Student: An aspartate on a helix, with an asparagine beside it, marks this site on a SnoaL-like domain-containing protein from Actinomycetota.

The target sequence is: MTTALPDPVATAIDATNAGDLQAFLDAFTPDGAVDDWGRVFTGPTEIAGWSDNEFIGKNVTLEVTEVTTTGADTVVIATVGGDGFNGPSTFTYTVSGDKLSRMMIRE

The starting nanobody is: QLQLVESGGGLVQPGGSLRLSCEASGFTFSGYAMGWYRQAPGKQRELVAYISRRGSTFLADSVKGRFTISRDNAKNTVYLQMNSLRPEDTAIYYCAKPEIDEDGYQKLYWGKGTPVTVSS

In silico complex, binder last:
Amino acid sequence: MTTALPDPVATAIDATNAGDLQAFLDAFTPDGAVDDWGRVFTGPTEIAGWSDNEFIGKNVTLEVTEVTTTGADTVVIATVGGDGFNGPSTFTYTVSGDKLSRMMIRE
Amino acid sequence: QLQLVESGGGLVQPGGSLRLSCEASGFTFSGYAMGWYRQAPGKQRELVAYISRRGSTFLADSVKGRFTISRDNAKNTVYLQMNSLRPEDTAIYYCAKPEIDEDGYQKLYWGKGTPVTVSS
């Protein structure tokens, strides 16, 4: 059966699908980062700008198809929808406490 | 030439309100996100509020429920409504506009700032 998403990962995905910038940024620790194919955006200012240009601002939606949790990392394969790239992508969420320290995007 | 001009700062008692304005010129205002930042003496500049070009907002935890950010694209102006002000809100408040640096990363263009002092 499908592995359940850790709460902070589920919160970030739900915020993404809702287009909710506040909830998305709140899901990260204060020094948390997004790593988009090696472009790293740290802290709420940088993540917000990236999100406006390439994520929430592109109405990205995530349809989760696979979940694997190993230690603090949750690897999510999702079908990406929205106004930008469409298709499968791999999202690795790193949990720190009740929040995320990292969201890494690869193919 | 790009300009960001903040106004509305001043001295206010704890529990009071101020409304900051930032009038922008020299770029297509409606195409950019805008932010309010603050710097207290001896501290690093911190994000207070952010508004996307489409109106989505973010407020820092320290100001949630007390501050509101809005924009009026017809007036090229972004606002920060500050309610229930506290002494720890004392800072210089800066309006900011994103720019892309030489390496392709986003960086912020800053206004000159408007001082806010919350003191009895």

How do they meet?

Tutor: That aspartate is target Asp52. The binder's CDR2 loop lies against target Leu21, Gln22 and Ala48, while its framework and CDR3 reach target Thr45. Numbering is sequential along each chain, not an antibody scheme. All structures and binding effects here are computed rather than measured, and may be mistaken.

Student: The first step takes binder Ser52, which grazes target Asp52, to Ala. What happens?

Tutor: Predicted affinity increases, and this becomes the incumbent. Ala52 makes the same faint contact, so the contacts don't explain the gain.

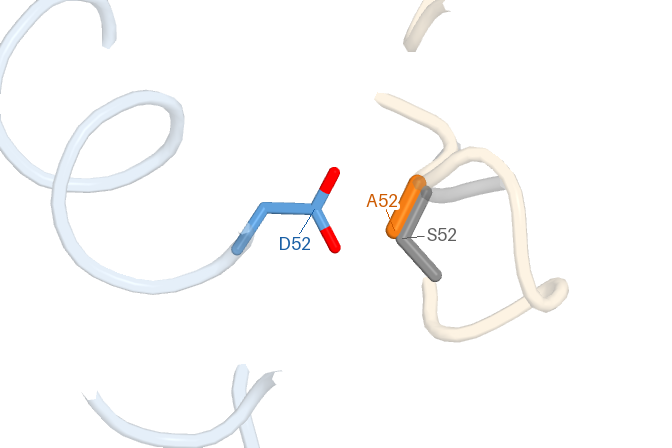
Binder Ser52 to Ala beside target Asp52, with the old side chain gray, the new one orange and the target's residues blue. These views use one predicted model apiece and draw its polar contacts as dashes; the text counts only contacts that most of the models share.

Student: What about binder Thr57 to Leu with Leu108 to Ser? Thr57 brushes target Leu21 and Gln22, and Leu108 rests on target Thr45.

Tutor: The pair underperforms badly in silico, with no reliable pose. Lost packing on Thr45 may contribute, but either replacement could be responsible.

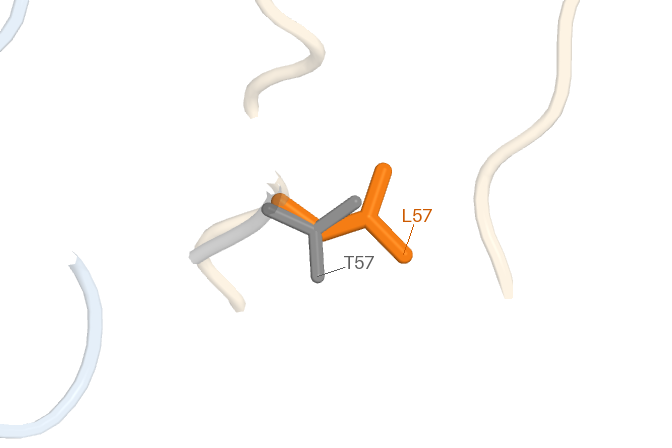
Binder Thr57 to Leu, with no target residue near enough to draw.

Student: And binder Ala52, just reaching target Asp52, to Tyr?

Tutor: Predicted affinity decreases sharply, and the binder has no convincing placement. A position that accepts Ser and Ala probably lacks room for a ring.

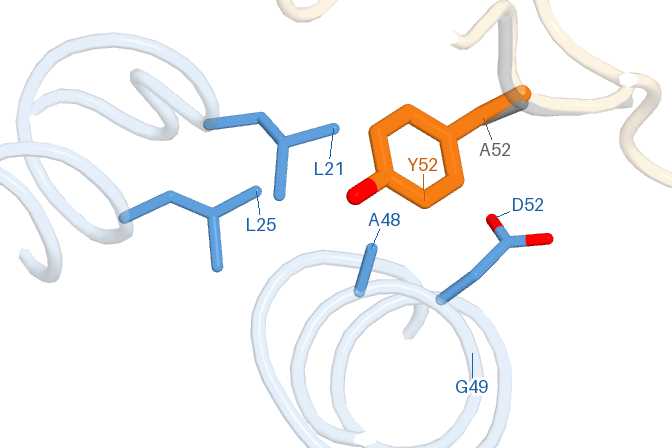
Binder Ala52 to Tyr, laid onto the earlier pose near target Leu21, Ala48 and Asp52.

Student: Suppose binder Ile100, skimming target Asn53, goes to Thr, and Leu108, against target Thr45, to Arg.

Tutor: That is expected to be a much weaker binder, and its pose is uncertain. A long, charged side chain may suit the Thr45 patch poorly, though the two effects can't be separated.

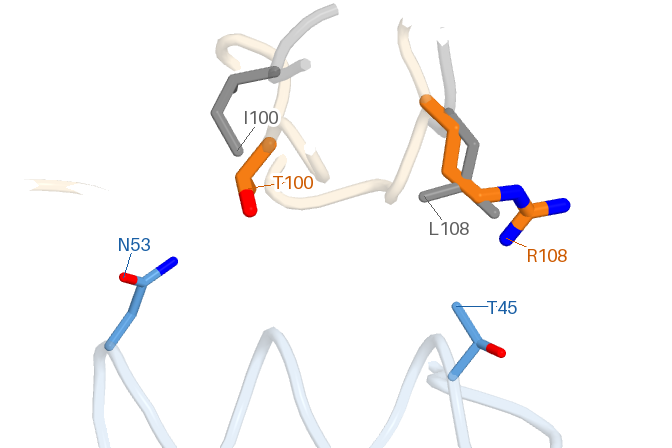
Binder Leu108 to Arg and Ile100 to Thr, with target Thr45 and Asn53.

Student: Next come binder Phe58 to Tyr and Tyr105 to Glu. Phe58 lies against target Gln22, Leu25 and Pro44, and Tyr105 against target Arg39 and Phe41.

Tutor: Predicted affinity is about unchanged, so the incumbent stays. Tyr58 keeps the ring's contacts and adds target Leu21, while Glu105 has no lasting partner. A gain and a loss may cancel.

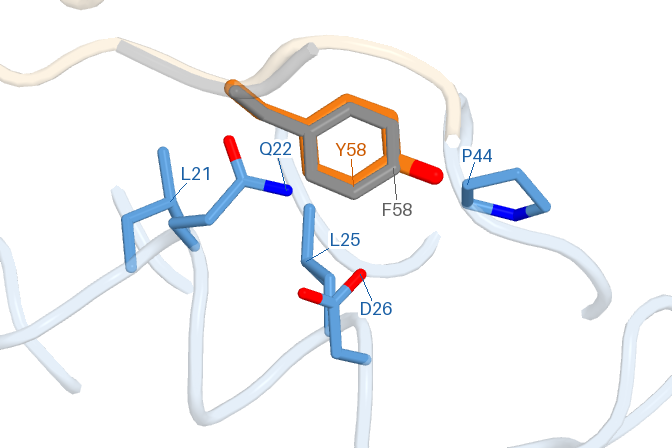
Binder Phe58 to Tyr among target Leu21, Gln22, Leu25 and Pro44.

Student: What if binder Phe58, on that same patch, goes to Arg, and Leu108, on target Thr45, to Thr?

Tutor: The modelled interface deteriorates severely, leaving no dependable pose. Both replacements trade hydrophobic packing for polarity, which plausibly explains it.

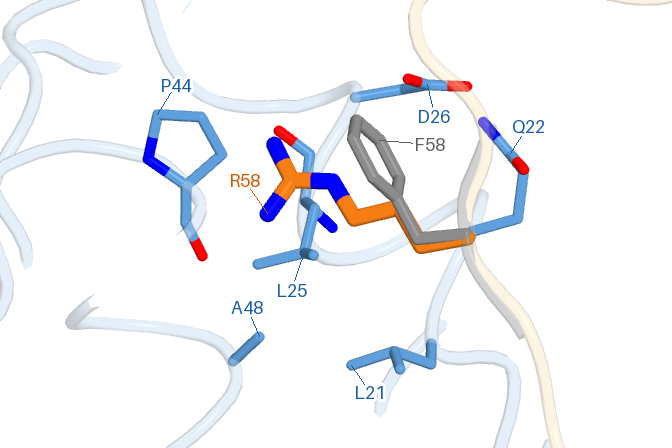
Binder Phe58 to Arg, superimposed on the earlier pose near target Gln22, Leu25 and Pro44.

Student: How about binder Ser56 to Val with Ile100 to Thr? The old residues lightly touch target Leu21 and Asn53, respectively.

Tutor: This variant underperforms by a wide margin in silico and can't be placed with confidence. Branched valine may crowd Leu21, but this step doesn't isolate it.

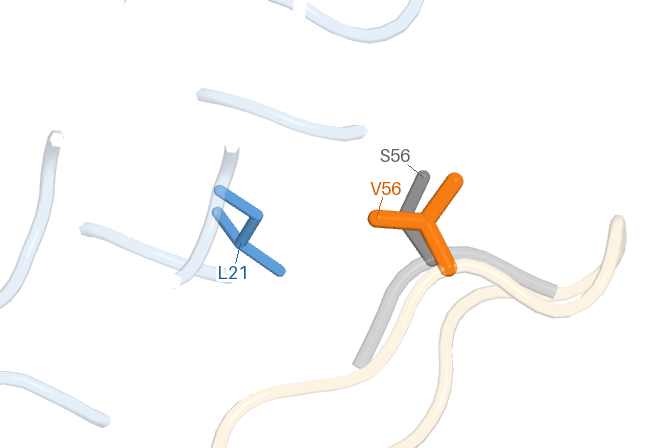
Binder Ser56 to Val, laid onto the earlier pose beside target Leu21.

Student: Now binder Arg53 goes to His and Phe58 to Tyr. Arg53 only grazes target Asp52 and Asn53, while Phe58 covers target Gln22, Leu25 and Pro44.

Tutor: The modelled interface improves, and both replacements join Ala52 in the incumbent. His53 hydrogen-bonds to target Asp52 and nestles against it and Gly57, and Tyr58 adds target Leu21. Elsewhere, binder Ser56 gains a hydrogen bond to the target's Gly19 backbone, while binder Leu108 leaves Thr45. Compact histidine may fit the aspartate better than flexible arginine, though neither replacement earns the credit alone.

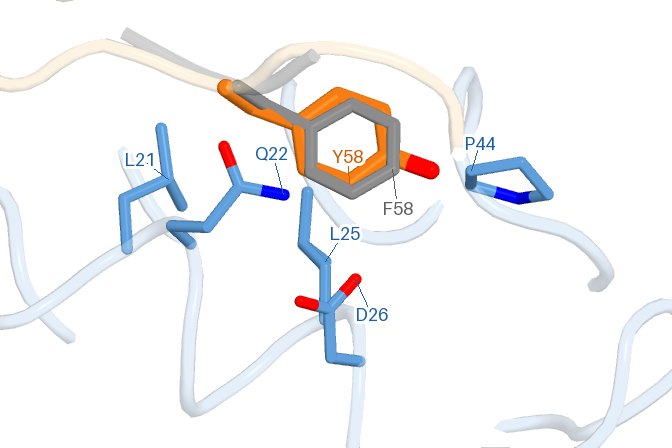
Binder Phe58 to Tyr, with target Leu21, Gln22, Leu25, Asp26 and Pro44.

Student: In CDR3, what of binder Pro98 to Asp with Ile100 to Ser? Pro98 has no consistent contact, and Ile100 brushes target Asn53.

Tutor: Predicted affinity increases greatly, and both are carried forward. Ser100 packs against Asn53 and hydrogen-bonds to it, while Asp98 just reaches target Gly49. Binder Gln106 shifts from Gly49 to target Thr45, bonding to its backbone, and binder Thr57 gains a backbone-to-backbone hydrogen bond with target Gln22. A small hydroxyl probably suits the asparagine's amide, and removing proline may let the loop settle, but their shares are unknown.

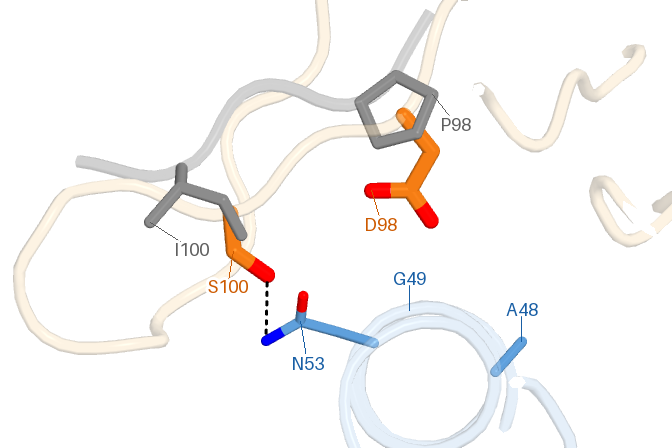
Binder Ile100 to Ser and Pro98 to Asp, with target Ala48, Gly49 and Asn53.

Student: Then binder Ala52 goes to Lys and Ser56 to Phe. Ala52 now skims target Leu21 and Asp52, and Ser56 hydrogen-bonds to the target backbone at Gly19 and Leu21.

Tutor: A far weaker binder is expected, and no trustworthy pose emerges. Both side chains may be too bulky, and Phe lacks serine's hydroxyl.

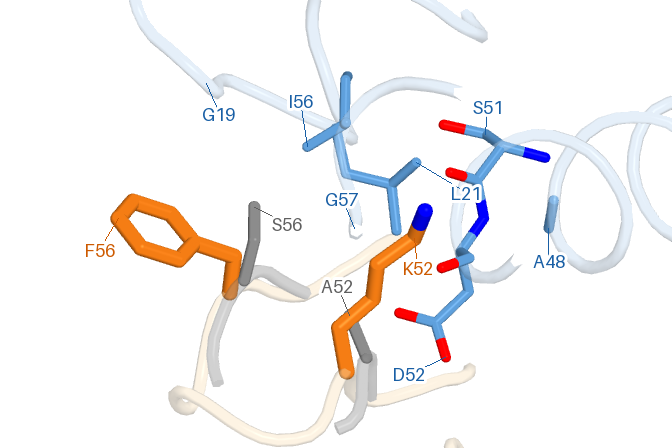
Binder Ser56 to Phe and Ala52 to Lys, overlaid on the earlier pose near target Gly19, Leu21 and Asp52.

Student: What about binder Arg54 to Tyr with Tyr105 to Trp? Arg54 bonds to the target's Gly57 backbone, leans on Asn59 and forms a salt bridge with Asp83. Tyr105 rests on target Arg39 and Phe41.

Tutor: The modelled interface deteriorates greatly. Tyr54 lies against target Ile56 and Gly57 without the salt bridge or hydrogen bond, and Trp105 keeps only Arg39. Binder His53 also loses its packing and its backbone bond to target Asp52. Losing the charge pair is a likely contributor.

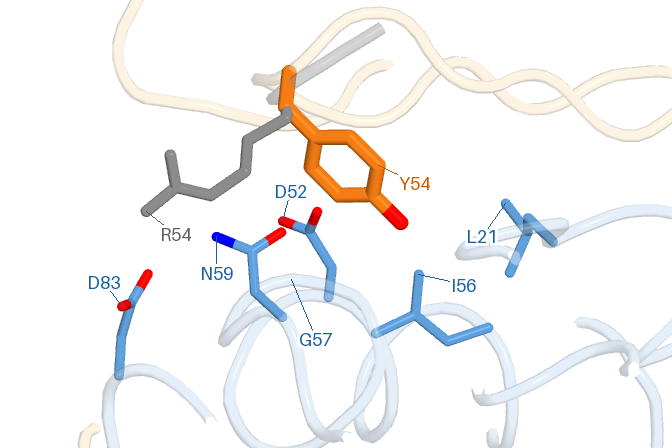
Binder Arg54 to Tyr, with target Ile56, Gly57, Asn59 and Asp83.

Student: And binder Tyr50 to His with Ser56 to Ile? Tyr50 sits on target Leu21 and Ala48, bonding to the latter's backbone, and Ser56 bonds to target Gly19 and Leu21.

Tutor: Predicted affinity decreases steeply, with no clear docking arrangement. Histidine may be too short to replace tyrosine, and isoleucine's side chain cannot hydrogen-bond.

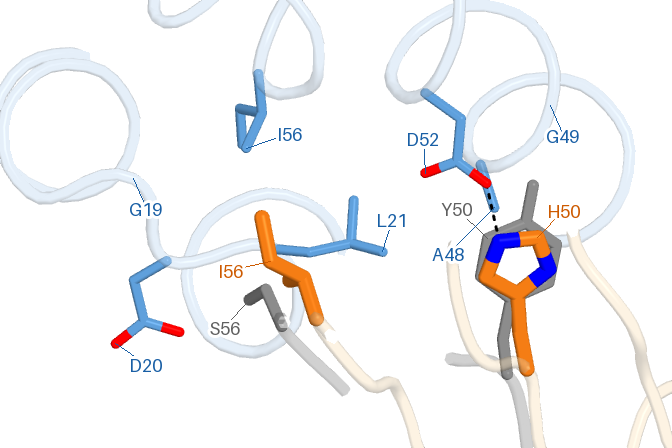
Binder Tyr50 to His and Ser56 to Ile, near target Gly19, Leu21 and Ala48.

Student: What does binder Tyr105 to Ile do alone, where the ring meets target Arg39 and Phe41?

Tutor: It underperforms in silico. Ile105 keeps no regular contact, and binder Tyr50 and Ser100 lose their side-chain hydrogen bonds, although the backbones of binder Ser100 and Glu102 gain bonds to target Asn53 and Arg39. A flat ring probably suits this patch. Glu lost the same packing without a net cost, but Tyr58 may have compensated then.

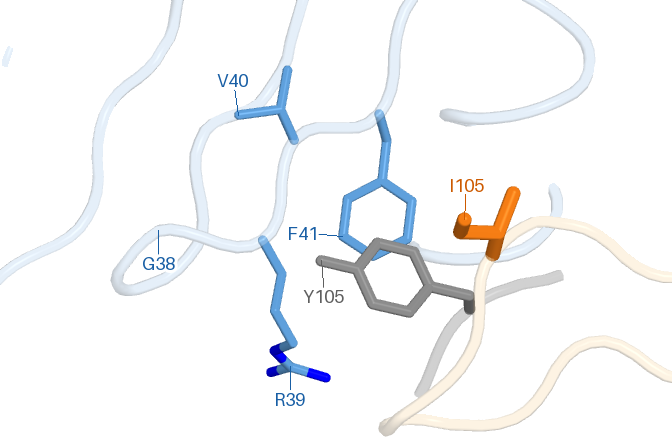
Binder Tyr105 to Ile, beside target Arg39 and Phe41.

Student: Suppose binder His53 goes to Lys and Thr57 to Phe. His53 bonds to target Asp52 and touches Gly57, while Thr57 pairs backbones with target Gln22.

Tutor: That is expected to be a much weaker binder. Lys53 forms a salt bridge with Asp52 and a hydrogen bond to target Asn53, but Phe57 loses the backbone pairing and merely brushes target Leu21 and Gln22. Binder Tyr50 and Ser56 lose bonds to target Ala48 and Leu21, and binder Ala33 comes off Asp52. These losses seem to outweigh the new charge pair and some added CDR3 contacts.

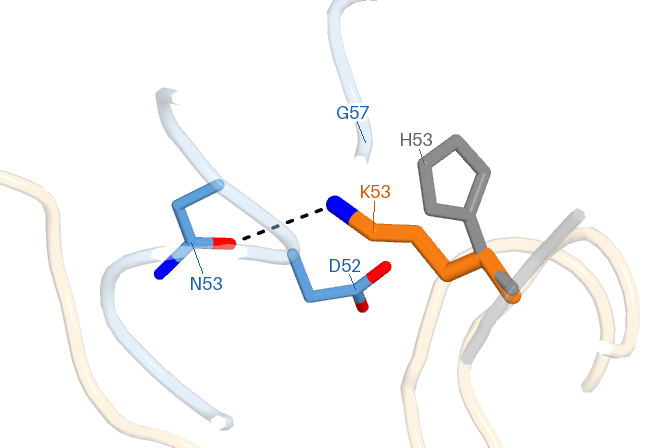
Binder His53 to Lys, with target Asp52, Asn53 and Gly57.

Student: How does binder Ser56 to Val fare by itself, given serine's bonds to the target backbone at Gly19 and Leu21?

Tutor: It underperforms heavily in silico, without a credible pose. This isolates position 56, and every larger hydrophobic residue tried there accompanies a large drop. The spot probably needs serine's small size, its hydroxyl, or both.

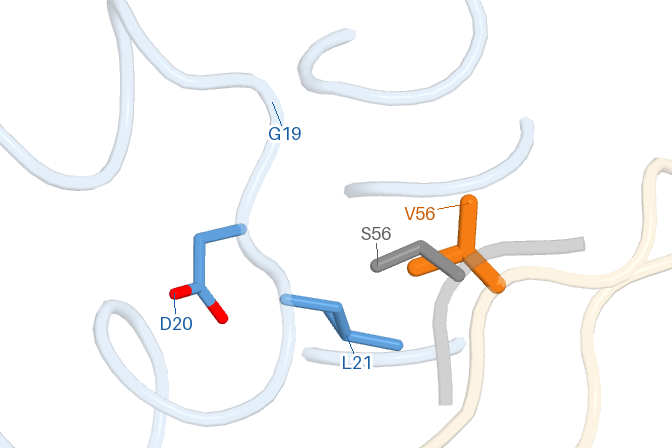
Binder Ser56 to Val, with target Gly19, Asp20 and Leu21.

Student: What about binder Ala33 to Asp with Leu59 to Gln? Ala33 sits against target Asp52, and Leu59's backbone bonds to target Gln22.

Tutor: Predicted affinity decreases greatly, and the pose is unresolved. Repulsion between the aspartates is a plausible cause, since Gln could in principle keep a backbone bond.

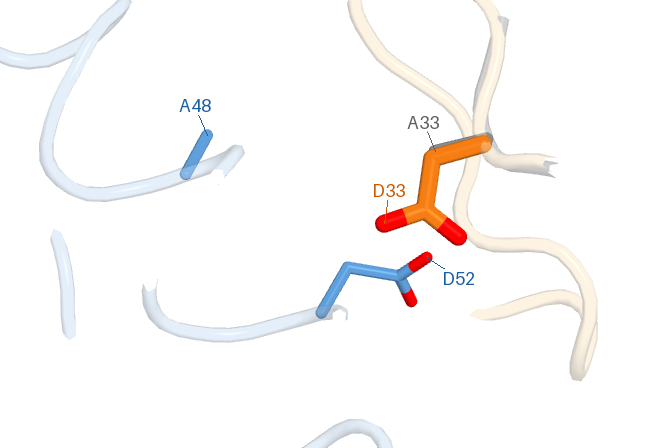
Binder Ala33 to Asp, laid onto the earlier pose near target Ala48 and Asp52.

Student: And binder Ala33, on target Asp52, to Arg, together with Gly104, grazing target Arg39 and Phe41, to Trp?

Tutor: The modelled interface deteriorates severely, and no placement is reliable. Neither charge fares well at position 33, suggesting tight space, though each comes with another replacement, and Trp104 could distort CDR3.

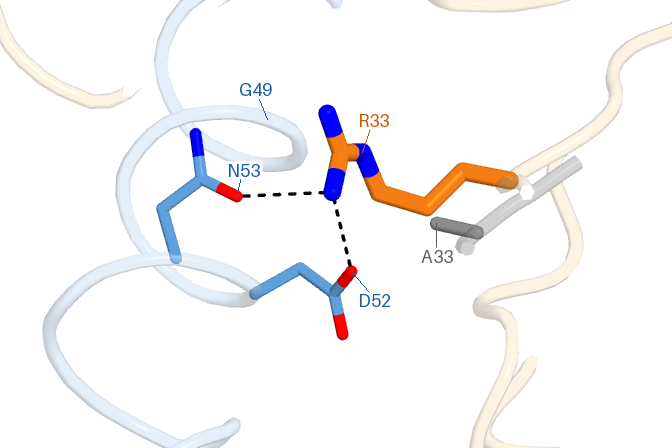
Binder Ala33 to Arg, with target Gly49, Asp52 and Asn53.

Student: Which design ranks highest overall?

Tutor: The incumbent with Ser52 to Ala, Arg53 to His, Phe58 to Tyr, Pro98 to Asp and Ile100 to Ser. It is expected to be a far stronger binder than the start, and its interface is confidently predicted.

Its sequence is: QLQLVESGGGLVQPGGSLRLSCEASGFTFSGYAMGWYRQAPGKQRELVAYIAHRGSTYLADSVKGRFTISRDNAKNTVYLQMNSLRPEDTAIYYCAKDESDEDGYQKLYWGKGTPVTVSS

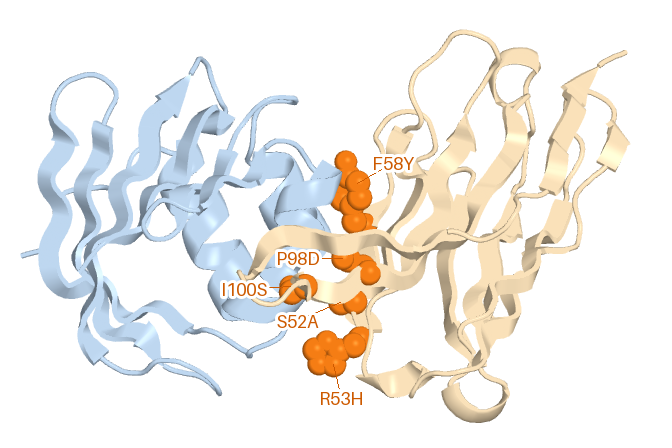
The whole final complex, with the target pale blue, the binder pale orange and side chains that differ from the start as orange spheres.

Student: So what does this target want from a binder?

Tutor: The predictions favor an interface carried largely by CDR2. Binder Tyr50 and Tyr58 lay rings on the helical surface around target Leu21, Ser56 bonds to the target backbone, His53 meets target Asp52, and Arg54 pairs with target Asp83. In CDR3, they favor small, polar Ser100 facing target Asn53, accompanied by Asp98, and Tyr105 against target Arg39 and Phe41.

They also favor keeping binder positions 52 and 56 small, and disfavor Ile at 105. Less certainly, because the evidence comes from paired replacements, they argue against charge or bulk at 33, large hydrophobic residues at 57, and polar replacements for Leu108.